Client: The target is a GST N-terminal domain-containing protein, and the starting design is an antibody Fv. How does the design sit before anything changes?
Target sequence: MSVSSQTTSFSLYHHRSCPFCAYTRSAMKPIDIEVEERDIVRNPAYRSELINGGGRAQVPCLRIESKGKVRWLYESQDIVRYLQRHAAQSADHNQTA
Starting design: VH: DVQLQESGPGLVKPSQSLSLTCSVTGYSITSYSFWNWIRQFPGNKLEWMGYIFYDGAIVYNPSLKNRVSITRDTSKNQFFLKLNSVTAEDTARYYCTRLTERSTYWGQGTLVTVSA VL: DIVMTQSQKFMSTSVGDRVSITCKASQNVFANLAWYQQKPGQSPKLLIYSASNRFTGVPDRFTGSGSGTDFTLTINNMKSEDLADYFCQQLLSLPFTFGAGTKLELK

Computed backbone of the complex, before any changes:
């Protein structure tokens, strides 16, 4: 039941002093999507995840997991646009029912 | 194409305030960007002074916090630098910039000399 | 503050040479580094963003490499128009800081 309702999960890799990360975090707030925030300086394991999975130590970066597949999306404006489109698609599907 | 142009007095007396304008064309200062002031001293050293973000949020270099202010006039598509209590050590070429993750555009710079 | 060190203030070179300019950060800046070119009498212009990405219109003889603390700007097949000052800047955390610059000169 809960697994079928949670089709995509989001994690944002960021650094608190990074202004591009600050923009991304602020722009995500009005988007009705749960995104886990992973500070790569506060927790070094998140830095290792970013490098090993995403291929480069650039922040911000969004980890997108859906149906066992993982995608790594860089750059603040692309991240915000992706989340906005995802929220709009989810809202449309909910309203057609 | 975004263009930035600095303007203001080229000569300022010690203890007075330096005031500069950045006029922006080809892009709205209320669209996504960090709008910075950067200065270049004699000998070429560059110092980031602060920014005003597209949403109006402001951050200053802590080394200048008590002397610097950055403001904007969105109706004129301009942002401003004020530096108080200047000394000869503030003599520099002052640049405004537009910063994103993929780009930095610089104005031409304006020389400000602080001299009695 | 993160200190950016360009250990070579001057580099002598010839047209056609391969030139490497280095930049070292005092703390890990990951890939959040930009390279700028400043020709005499001009404002700086962006060459490389995010350590290795060429900005629009920048010739492919310019390449950026490195991550973490050690970064290199390489000019392959150096041309006379490449004589300039070159600066690195970290864009990880405030205050944004610059290297002191490397001036490229003819032998």
């Amino acid at each position: 039941m809960s697994v079928s309702s949670q089709t995509t999960s989001f994690s944002l890799y960021h650094h608190r002093s990074c202004p591009f990360c600050a923009y991304t975090r602020s722009a995500m707030k009005p988007i009705d999507i749960e995104v886990e925030e992973r500070d790569i300086v506060r927790n070094p394991a998140y830095r290792s995840e970013l490098i090993n999975g995403g291929g480069r130590a650039q922040v911000p970066c969004l980890r997108i997991e859906s149906k066992g597949k993982v995608r790594w999306l860089y750059e603040s404006q692309d991240i915000v646009r992706y989340l906005q489109r995802h929220a709009a698609q989810s809202a449309d599907h909910n309203q057609t029912a | 194409d975004v263009q930035l142009q600095e303007s203001g007095p080229g000569l300022v007396k010690p203890s007075q305030s330096l005031s500069l304008t950045c006029s922006v064309t080809g892009y709205s200062i209320t669209s996504y960007s960090f709008w910075n002031w950067i200065r270049q001293f004699p000998g070429n050293k560059l110092e980031w002074m602060g920014y005003i973000f597209y949403d109006g949020a402001i951050v200053y270099n802590p080394s200048l916090k008590n002397r610097v202010s950055i403001t904007r006039d969105t109706s004129k598509n301009q942002f401003f630098l004020k530096l108080n209590s200047v000394t000869a050590e503030d003599t520099a070429r002052y640049y405004c910039t537009r910063l994103t993750e993929r780009s930095t555009y610089w104005g031409q710079g304006t020389l400000v000399t602080v001299s009695a | 503050d993160i200190v950016m060190t360009q250990s070579q203030k001057f580099m002598s070179t010839s047209v056609g040479d391969r030139v490497s300019i280095t930049c070292k950060a005092s703390q890990n800046v990951f890939a959040n580094l930009a390279w700028y070119q400043q020709k005499p009498g001009q404002s700086p212009k962006l060459l490389i963003y995010s350590a290795s990405n060429r900005f629009t219109g920048v010739p492919d003889r310019f390449t950026g490499s490195g991550s973490g603390t050690d970064f290199t700007l390489t000019i392959n097949n150096m041309k006379s128009e490449d004589l300039a000052d070159y600066f690195c800047q970290q864009l990880l955390s405030l205050p944004f800081t610059f290297g002191a610059g490397t001036k490229l000169e003819l032998k």

Consultant: Both chains take part, and residues are numbered sequentially along each chain. VH Phe34 rests against target Pro19 and Phe20, while VH Phe53 and Tyr54 lean on target Tyr23, which VH Tyr32 shares with target Gln77. In CDR-H3, VH Glu101 hydrogen-bonds to target Ser76, side chain and backbone, and VH Arg102 forms a salt bridge with target Glu75. On the other side, VL Phe30 sits among target Ile40, Arg47 and Ala57, and VL Leu92, Ser93 and Phe96 meet target His15, Ser17 and Pro19. Everything here about structure or binding is computed, and nothing has been measured in a laboratory.

Client: Start with that salt bridge in CDR-H3. What about VH Arg102→Asn?

Consultant: This edit is expected to make little difference, so the parent stays as it is. Arg102 pairs its positive charge with target Glu75. Asn102 gives up the charge but still touches Glu75 and hydrogen-bonds to it, which may be why so little changes.

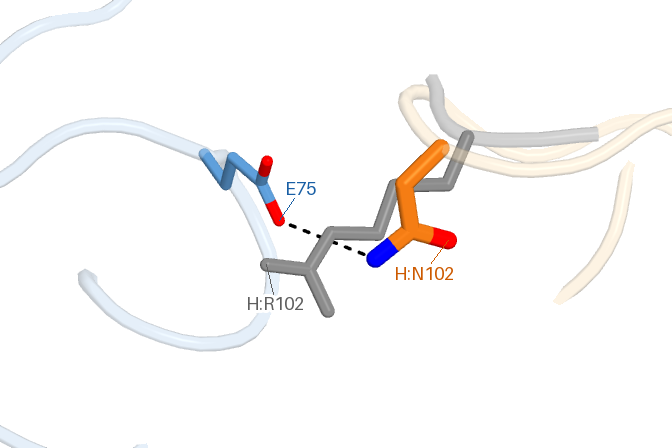
VH Arg102→Asn beside target Glu75, with the old side chain in gray, the new one in orange and the target in blue. Here and below, any dashes link polar atoms that lie close in one sampled model; the text counts only contacts that most of the models share.

Client: Next door, VH Glu101→Tyr?

Consultant: That one is expected to hurt, and the parent is kept. Glu101 touches target Phe20, Glu75 and Ser76, and its side chain hydrogen-bonds to Ser76 twice over, once to the backbone. The model doesn't settle on a place for Tyr101, so its new contacts are unknown. A likely reason is that a bulky ring cannot stand in for a compact, charged hydrogen-bonding group.

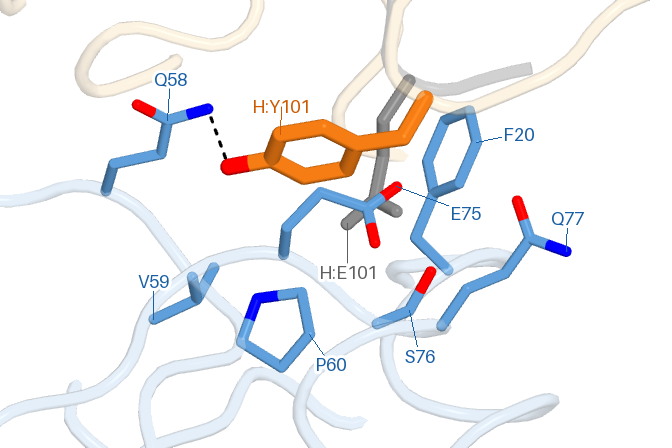
VH Glu101→Tyr with target Phe20, Glu75, Ser76 and Gln77 among the residues drawn.

Client: Now four edits together, two in each chain: VH Tyr32→Arg + VH Tyr54→Glu + VL Phe30→Leu + VL Leu94→Pro.

Consultant: Together they are expected to hurt, and none is carried forward. The two tyrosines both meet target Tyr23, Phe30 fills the space by Ile40, Arg47 and Ala57, and Leu94 only grazes target Ser17. None of the replacements has a reliable modelled position. Putting charge in place of two aromatic rings is a plausible part of the trouble, but the variant cannot say which edit matters most.

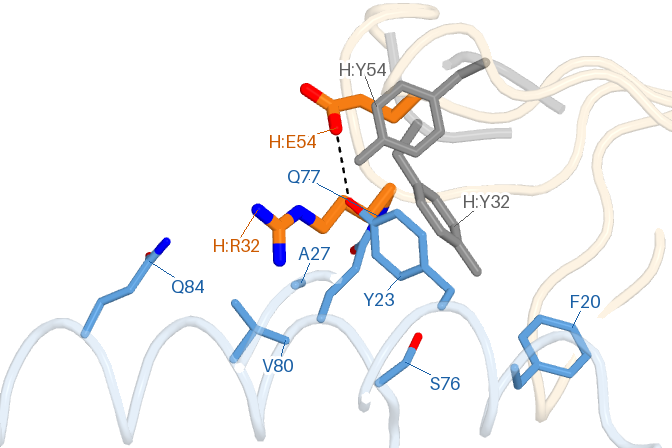
VH Tyr32→Arg and VH Tyr54→Glu with target Tyr23, Ser76 and Gln77 among the residues drawn.

Client: What does VL Ser93→Val do, in CDR-L3?

Consultant: It is expected to help, so Val93 joins the parent. Serine and valine both touch target Ser17, and the neighbouring VL Leu92 now reaches target Cys18 as well as His15. Valine's larger, nonpolar side chain may simply suit this contact better than serine's small polar one.

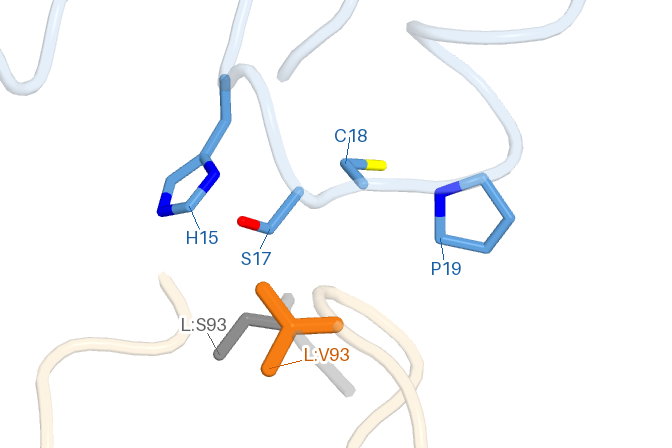
VL Ser93→Val with target His15, Ser17, Cys18 and Pro19.

Client: And its neighbour, VL Leu92→Arg?

Consultant: Here the expectation is a large loss, and Leu92 stays. Leucine lies against target His15 and Cys18. No dependable position emerges for the arginine. A long, charged side chain is probably a poor replacement for a compact nonpolar one at this spot.

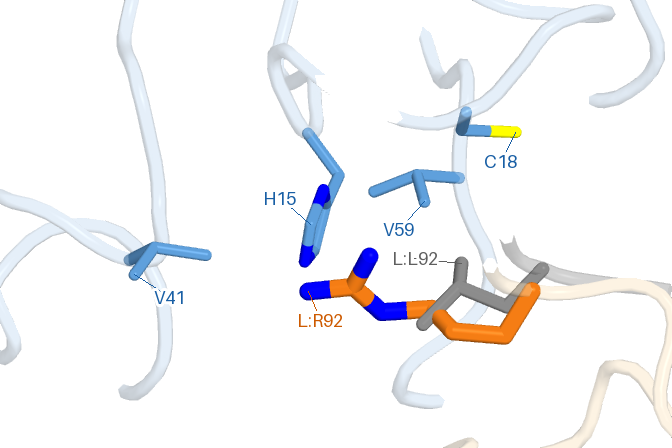
VL Leu92→Arg, the variant laid onto the earlier design's pose, with target His15, Cys18, Val41 and Val59.

Client: Moving to CDR-L1, consider VL Asn32→Leu.

Consultant: This edit is expected to help a great deal, and Leu32 enters the parent alongside Val93. The price is visible: the Asn32 side chain hydrogen-bonds to the backbone of target Val59, and leucine cannot. In return Leu32 rests against target Gln58, and VL Phe30 picks up a contact with His15. The inference is that nonpolar contact is worth more here than that single hydrogen bond.

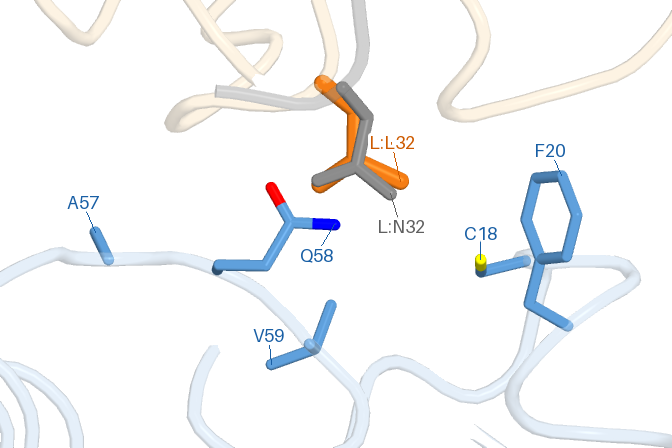
VL Asn32→Leu with target Phe20, Ala57, Gln58 and Val59 among the residues drawn.

Client: Another set of four: VH Tyr32→Asn + VL Ala31→Thr + VL Asn53→Glu + VL Val93→Ser.

Consultant: The combination is expected to hurt badly, and the parent is unchanged. In it, Tyr32 touches target Tyr23 and Gln77 and hydrogen-bonds to Ser76. Ala31 lies against Gln58 and pairs backbone to backbone with Ala57, Val93 covers Ser17, and Asn53 has only a marginal contact with Arg56. All four new side chains lack a trustworthy placement. Losing the tyrosine ring may contribute, though the blame cannot be divided from this variant alone.

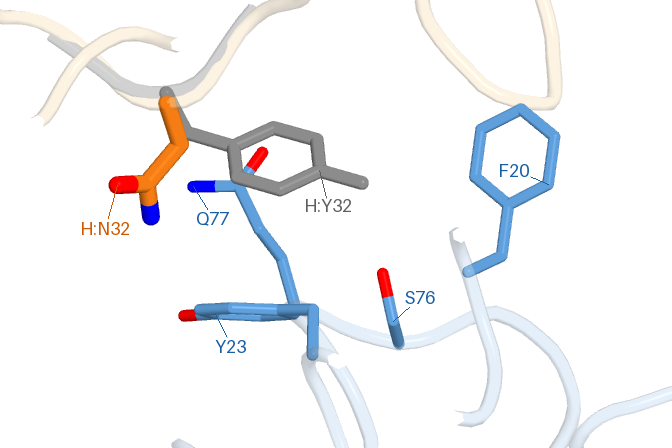
VH Tyr32→Asn, the variant laid onto the earlier design's pose, with target Phe20, Tyr23, Ser76 and Gln77.

Client: What if only a hydroxyl goes, with VH Tyr54→Phe in CDR-H2?

Consultant: Little change is expected, and the parent keeps Tyr54. Either ring rests against target Tyr23. VH Glu101 loses its packing against Ser76 in the model, without any clear cost. The aromatic ring, rather than the hydroxyl, seems to be what this position supplies.

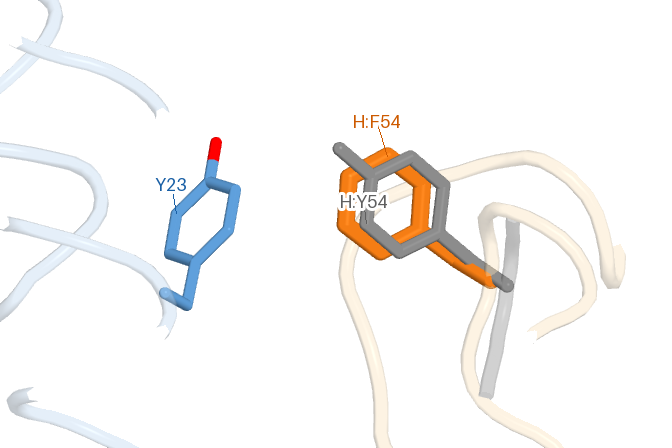
VH Tyr54→Phe with target Tyr23.

Client: Back to CDR-H1, with VH Tyr32→Glu on its own.

Consultant: It is expected to hurt, so Tyr32 remains. Glu32 still touches target Gln77, but the contact with Tyr23 and the hydrogen bond to Ser76 are gone. Across the interface, VL Ala31 also loses its contact with Gln58. A negatively charged chain is a weak substitute for an aromatic one against Tyr23, which probably accounts for some of the loss.

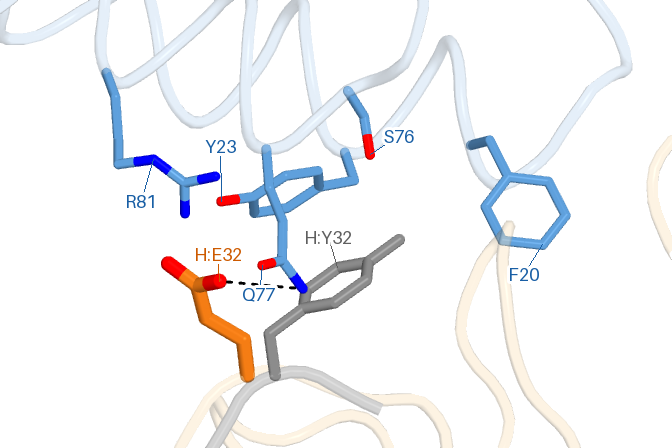
VH Tyr32→Glu with target Tyr23, Ser76, Gln77 and Arg81 among the residues drawn.

Client: And a broader change: VH Tyr32→Leu + VH Glu101→Trp + VH Arg102→Tyr + VL Phe30→Gln?

Consultant: As a group these are expected to hurt, and the parent stands. The binder shifts on the target, so contacts are exchanged rather than merely lost. Leu32 keeps Tyr23 and gains Ala27, but has no hydrogen bond to Ser76. Trp101 touches Phe20, Tyr23, Ser76 and Gln77 without the hydrogen bonds of Glu101, and Tyr102 meets Gln77 in place of Arg102's salt bridges with Glu75 and Asp78. Gln30 reaches only Gln58, leaving the pocket Phe30 fills. The new contacts apparently don't repay the lost polar ones, but no single edit can be singled out.

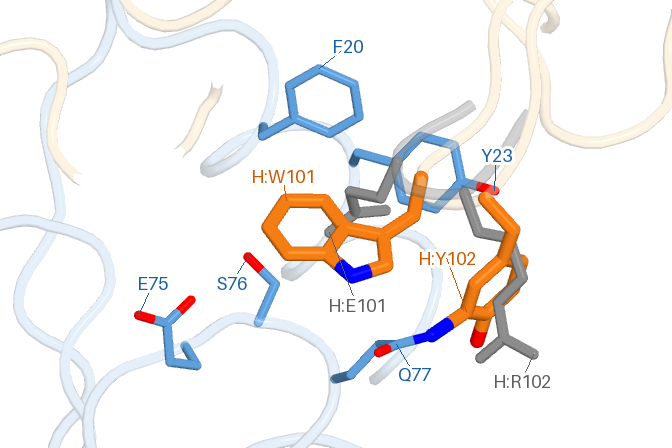
VH Glu101→Trp and VH Arg102→Tyr, the old binder laid onto the new pose, with target Phe20, Tyr23, Glu75, Ser76 and Gln77.

Client: At the end of CDR-L3, how does VL Phe96→Leu fare?

Consultant: A large loss is expected, and Phe96 is kept. The phenylalanine sits against target Pro19, while the leucine scarcely reaches it. VL Phe30 also loses His15, and VL Ala31 loses Gln58. Leucine is smaller and has no ring, which likely leaves Pro19 poorly covered.

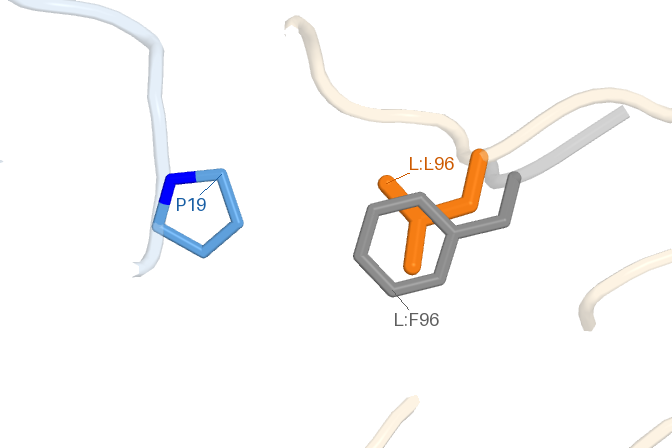
VL Phe96→Leu with target Pro19.

Client: Then VL Phe30→Asn, by itself?

Consultant: Expect serious harm from this one, with the parent again unchanged. Phe30 touches five target residues: His15, Ile40, Val41, Arg47 and Ala57. Asn30 has no settled position in the model. A small polar side chain cannot fill the space of an aromatic ring, and that is the likeliest explanation.

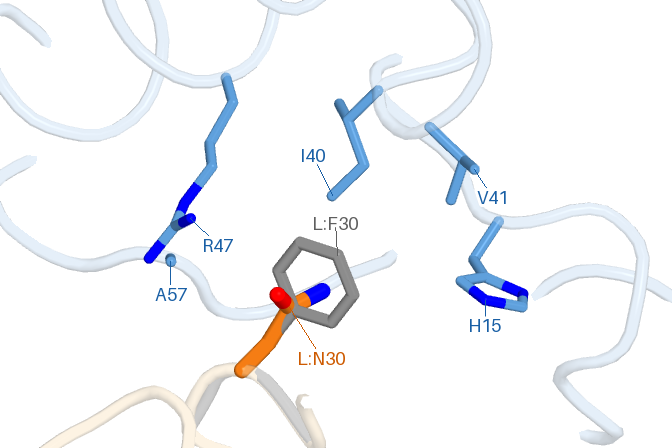
VL Phe30→Asn, the variant laid onto the earlier design's pose, with target His15, Ile40, Val41, Arg47 and Ala57.

Client: Four edits, all in VL: Leu32→Pro + Asn53→Ile + Leu92→Ile + Phe96→Val.

Consultant: This variant is expected to hurt badly, and nothing from it is retained. Leu32 rests against target Gln58, Leu92 against His15 and Cys18, and Phe96 against Pro19, with Asn53 merely skirting Arg56. The model places none of the four replacements with any certainty. Shrinking Phe96 to valine is a reasonable suspect, given the leucine result, but the others could share in the damage.

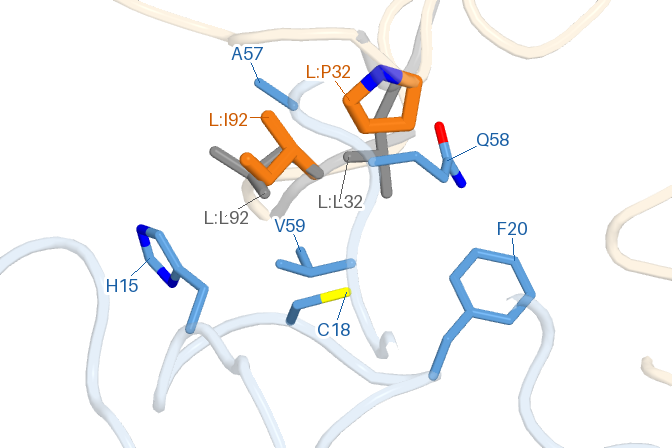
VL Leu92→Ile and VL Leu32→Pro, the variant laid onto the earlier design's pose, with target His15, Cys18, Gln58 and Val59 among the residues drawn.

Client: And one across both chains: VH Tyr51→Gly + VH Tyr54→Trp + VL Leu32→Arg + VL Leu94→Ile?

Consultant: Again the set is expected to do great harm, and the parent holds. Leu32 lies against target Gln58, Tyr54 against Tyr23 and Leu94 against Pro19, which Tyr51 only just meets. None of the new side chains can be located reliably. Charge at VL position 32, where a nonpolar residue does well, may be part of it, but the edits are not separated.

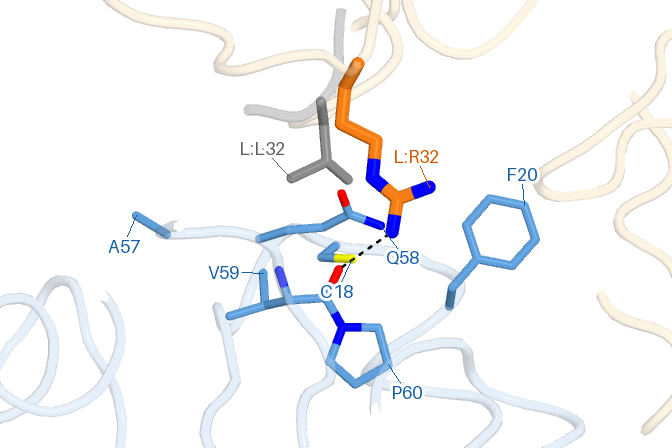
VL Leu32→Arg with target Phe20, Ala57, Gln58 and Val59 among the residues drawn.

Client: Can VH Tyr32→Asn be judged alone?

Consultant: Yes, and it is expected to hurt badly without any help from other edits, so Tyr32 stays. Asn32 has just a faint contact with target Gln77. The contact with Tyr23 and the hydrogen bond to Ser76 both disappear. Asparagine is polar but short and has no ring, so it probably cannot do both of tyrosine's jobs.

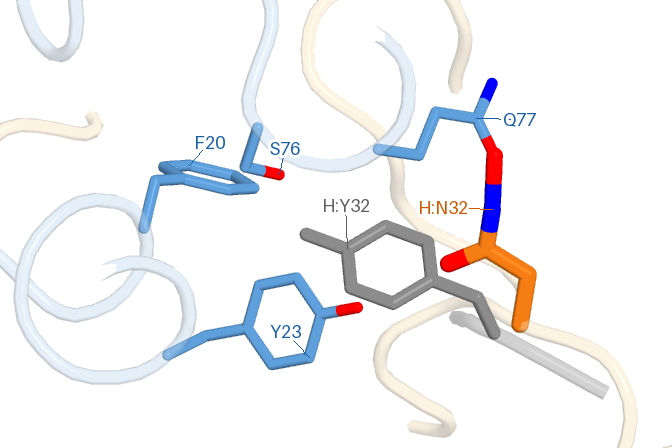
VH Tyr32→Asn with target Phe20, Tyr23, Ser76 and Gln77.

Client: Consider a gentler set: VH Ser33→Ala + VH Tyr54→Phe + VL Phe30→Tyr + VL Leu92→Ile.

Consultant: Together these are expected to help, and all four enter the parent. Contacts hardly move. Phe54 stays on target Tyr23, Ile92 stays on His15 and Cys18, and Tyr30 keeps His15, Ile40, Arg47 and Ala57 while giving up Val41. Position 33 of VH has no steady target contact before or after. The edits preserve the general shape and character of what they replace, but the contacts don't show where the gain comes from.

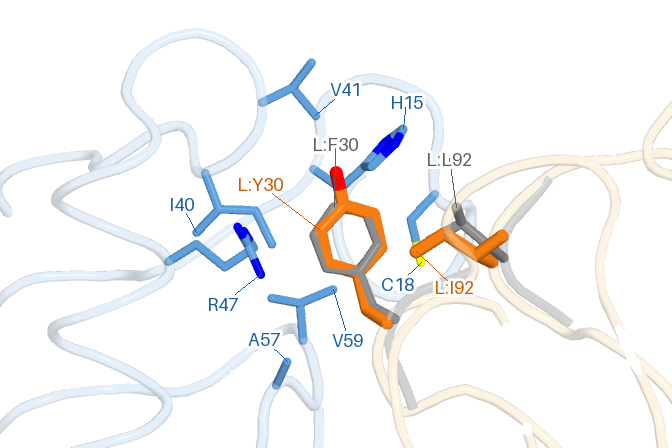
VL Phe30→Tyr and VL Leu92→Ile with target His15, Cys18, Ile40, Arg47 and Ala57 among the residues drawn.

Client: Now VL Leu32→Phe, a larger nonpolar residue.

Consultant: It is expected to hurt badly, and Leu32 is retained. In the parent, Leu32 touches target Phe20 and Gln58. Phe32 finds Pro19, Phe20 and Tyr23 instead, but the whole binder adopts a different pose. The extra bulk may be more than the original arrangement can take.

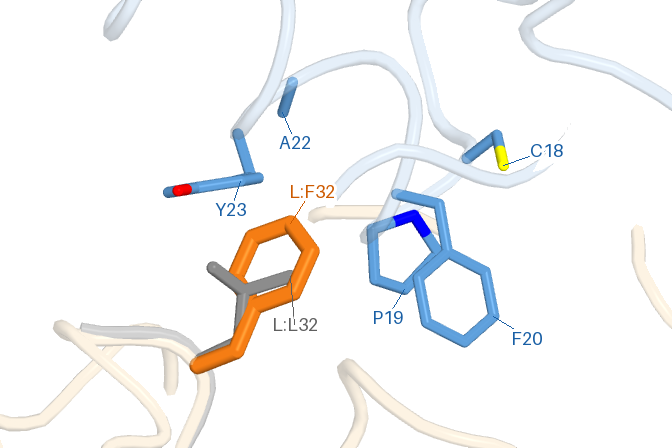
VL Leu32→Phe, the old binder laid onto the new pose, with target Pro19, Phe20 and Tyr23 among the residues drawn.

Client: And VH Phe53→Trp in CDR-H2?

Consultant: That edit is expected to hurt, so Phe53 stays in the parent. Both side chains rest against target Tyr23, so the listed contacts do not explain the loss. Tryptophan's greater size is one possibility, no more.

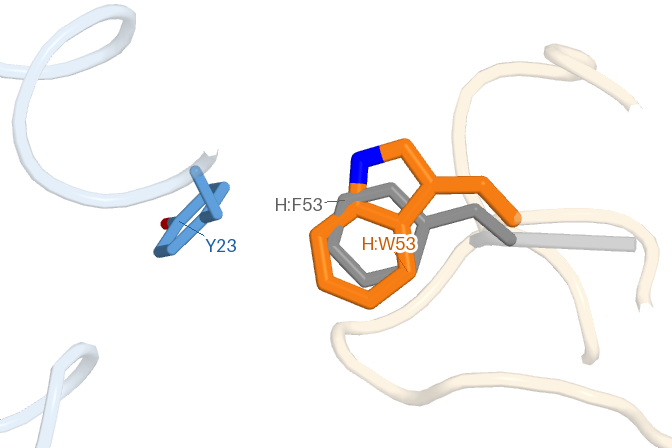
VH Phe53→Trp with target Tyr23.

Client: Which design comes out on top, and how does it compare with the start?

Consultant: The best is the parent as it now stands, with VH Ser33→Ala + VH Tyr54→Phe + VL Phe30→Tyr + VL Asn32→Leu + VL Leu92→Ile + VL Ser93→Val. It is expected to bind much better than the starting design, though whether it binds at all is unknown.
Final design: VH: DVQLQESGPGLVKPSQSLSLTCSVTGYSITSYAFWNWIRQFPGNKLEWMGYIFFDGAIVYNPSLKNRVSITRDTSKNQFFLKLNSVTAEDTARYYCTRLTERSTYWGQGTLVTVSA VL: DIVMTQSQKFMSTSVGDRVSITCKASQNVYALLAWYQQKPGQSPKLLIYSASNRFTGVPDRFTGSGSGTDFTLTINNMKSEDLADYFCQQLIVLPFTFGAGTKLELK

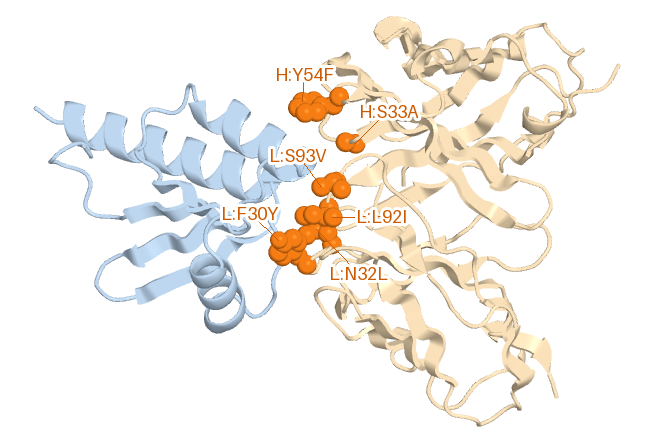
The whole final complex, with the target in pale blue, the binder in pale orange and the side chains that differ from the start as orange spheres.

Client: So what does this target want from a binder?

Consultant: The predictions favor an aromatic and nonpolar surface with a few well-placed polar groups. On the VH side, target Tyr23 wants rings. Tyr32 is the clearest case, since it also hydrogen-bonds to Ser76, and both Asn and Glu are expected to hurt there on their own. Position 54 accepts Tyr or Phe, while at 53 Phe is preferred to Trp. Near Ser76, Glu101 is worth keeping for its hydrogen bonds, even though it lies close to the like charge of target Glu75. Arg102 is more negotiable, as Asn does about as well.

On the VL side, position 30 needs an aromatic residue to fill the space between His15, Ile40, Arg47 and Ala57. Phe serves, Tyr appears in the best design, and Asn is expected to be very costly. Position 32 favors Leu, with Asn too polar and Phe apparently too big. Position 92 suits a compact nonpolar residue, Leu or Ile, and not Arg. Val is preferred to Ser at 93, and Phe96 should keep its ring against Pro19.

What to avoid, then, is charge or small polar groups where these nonpolar side chains sit, and extra bulk at VL 32. Some lessons stay tentative: Pro and Arg at VL 32, and every change at VL 94, are seen only in combinations, so their separate effects are unknown. VH Phe34 and Leu99, which touch Phe20, are never varied, so their contacts suggest a role that remains untested.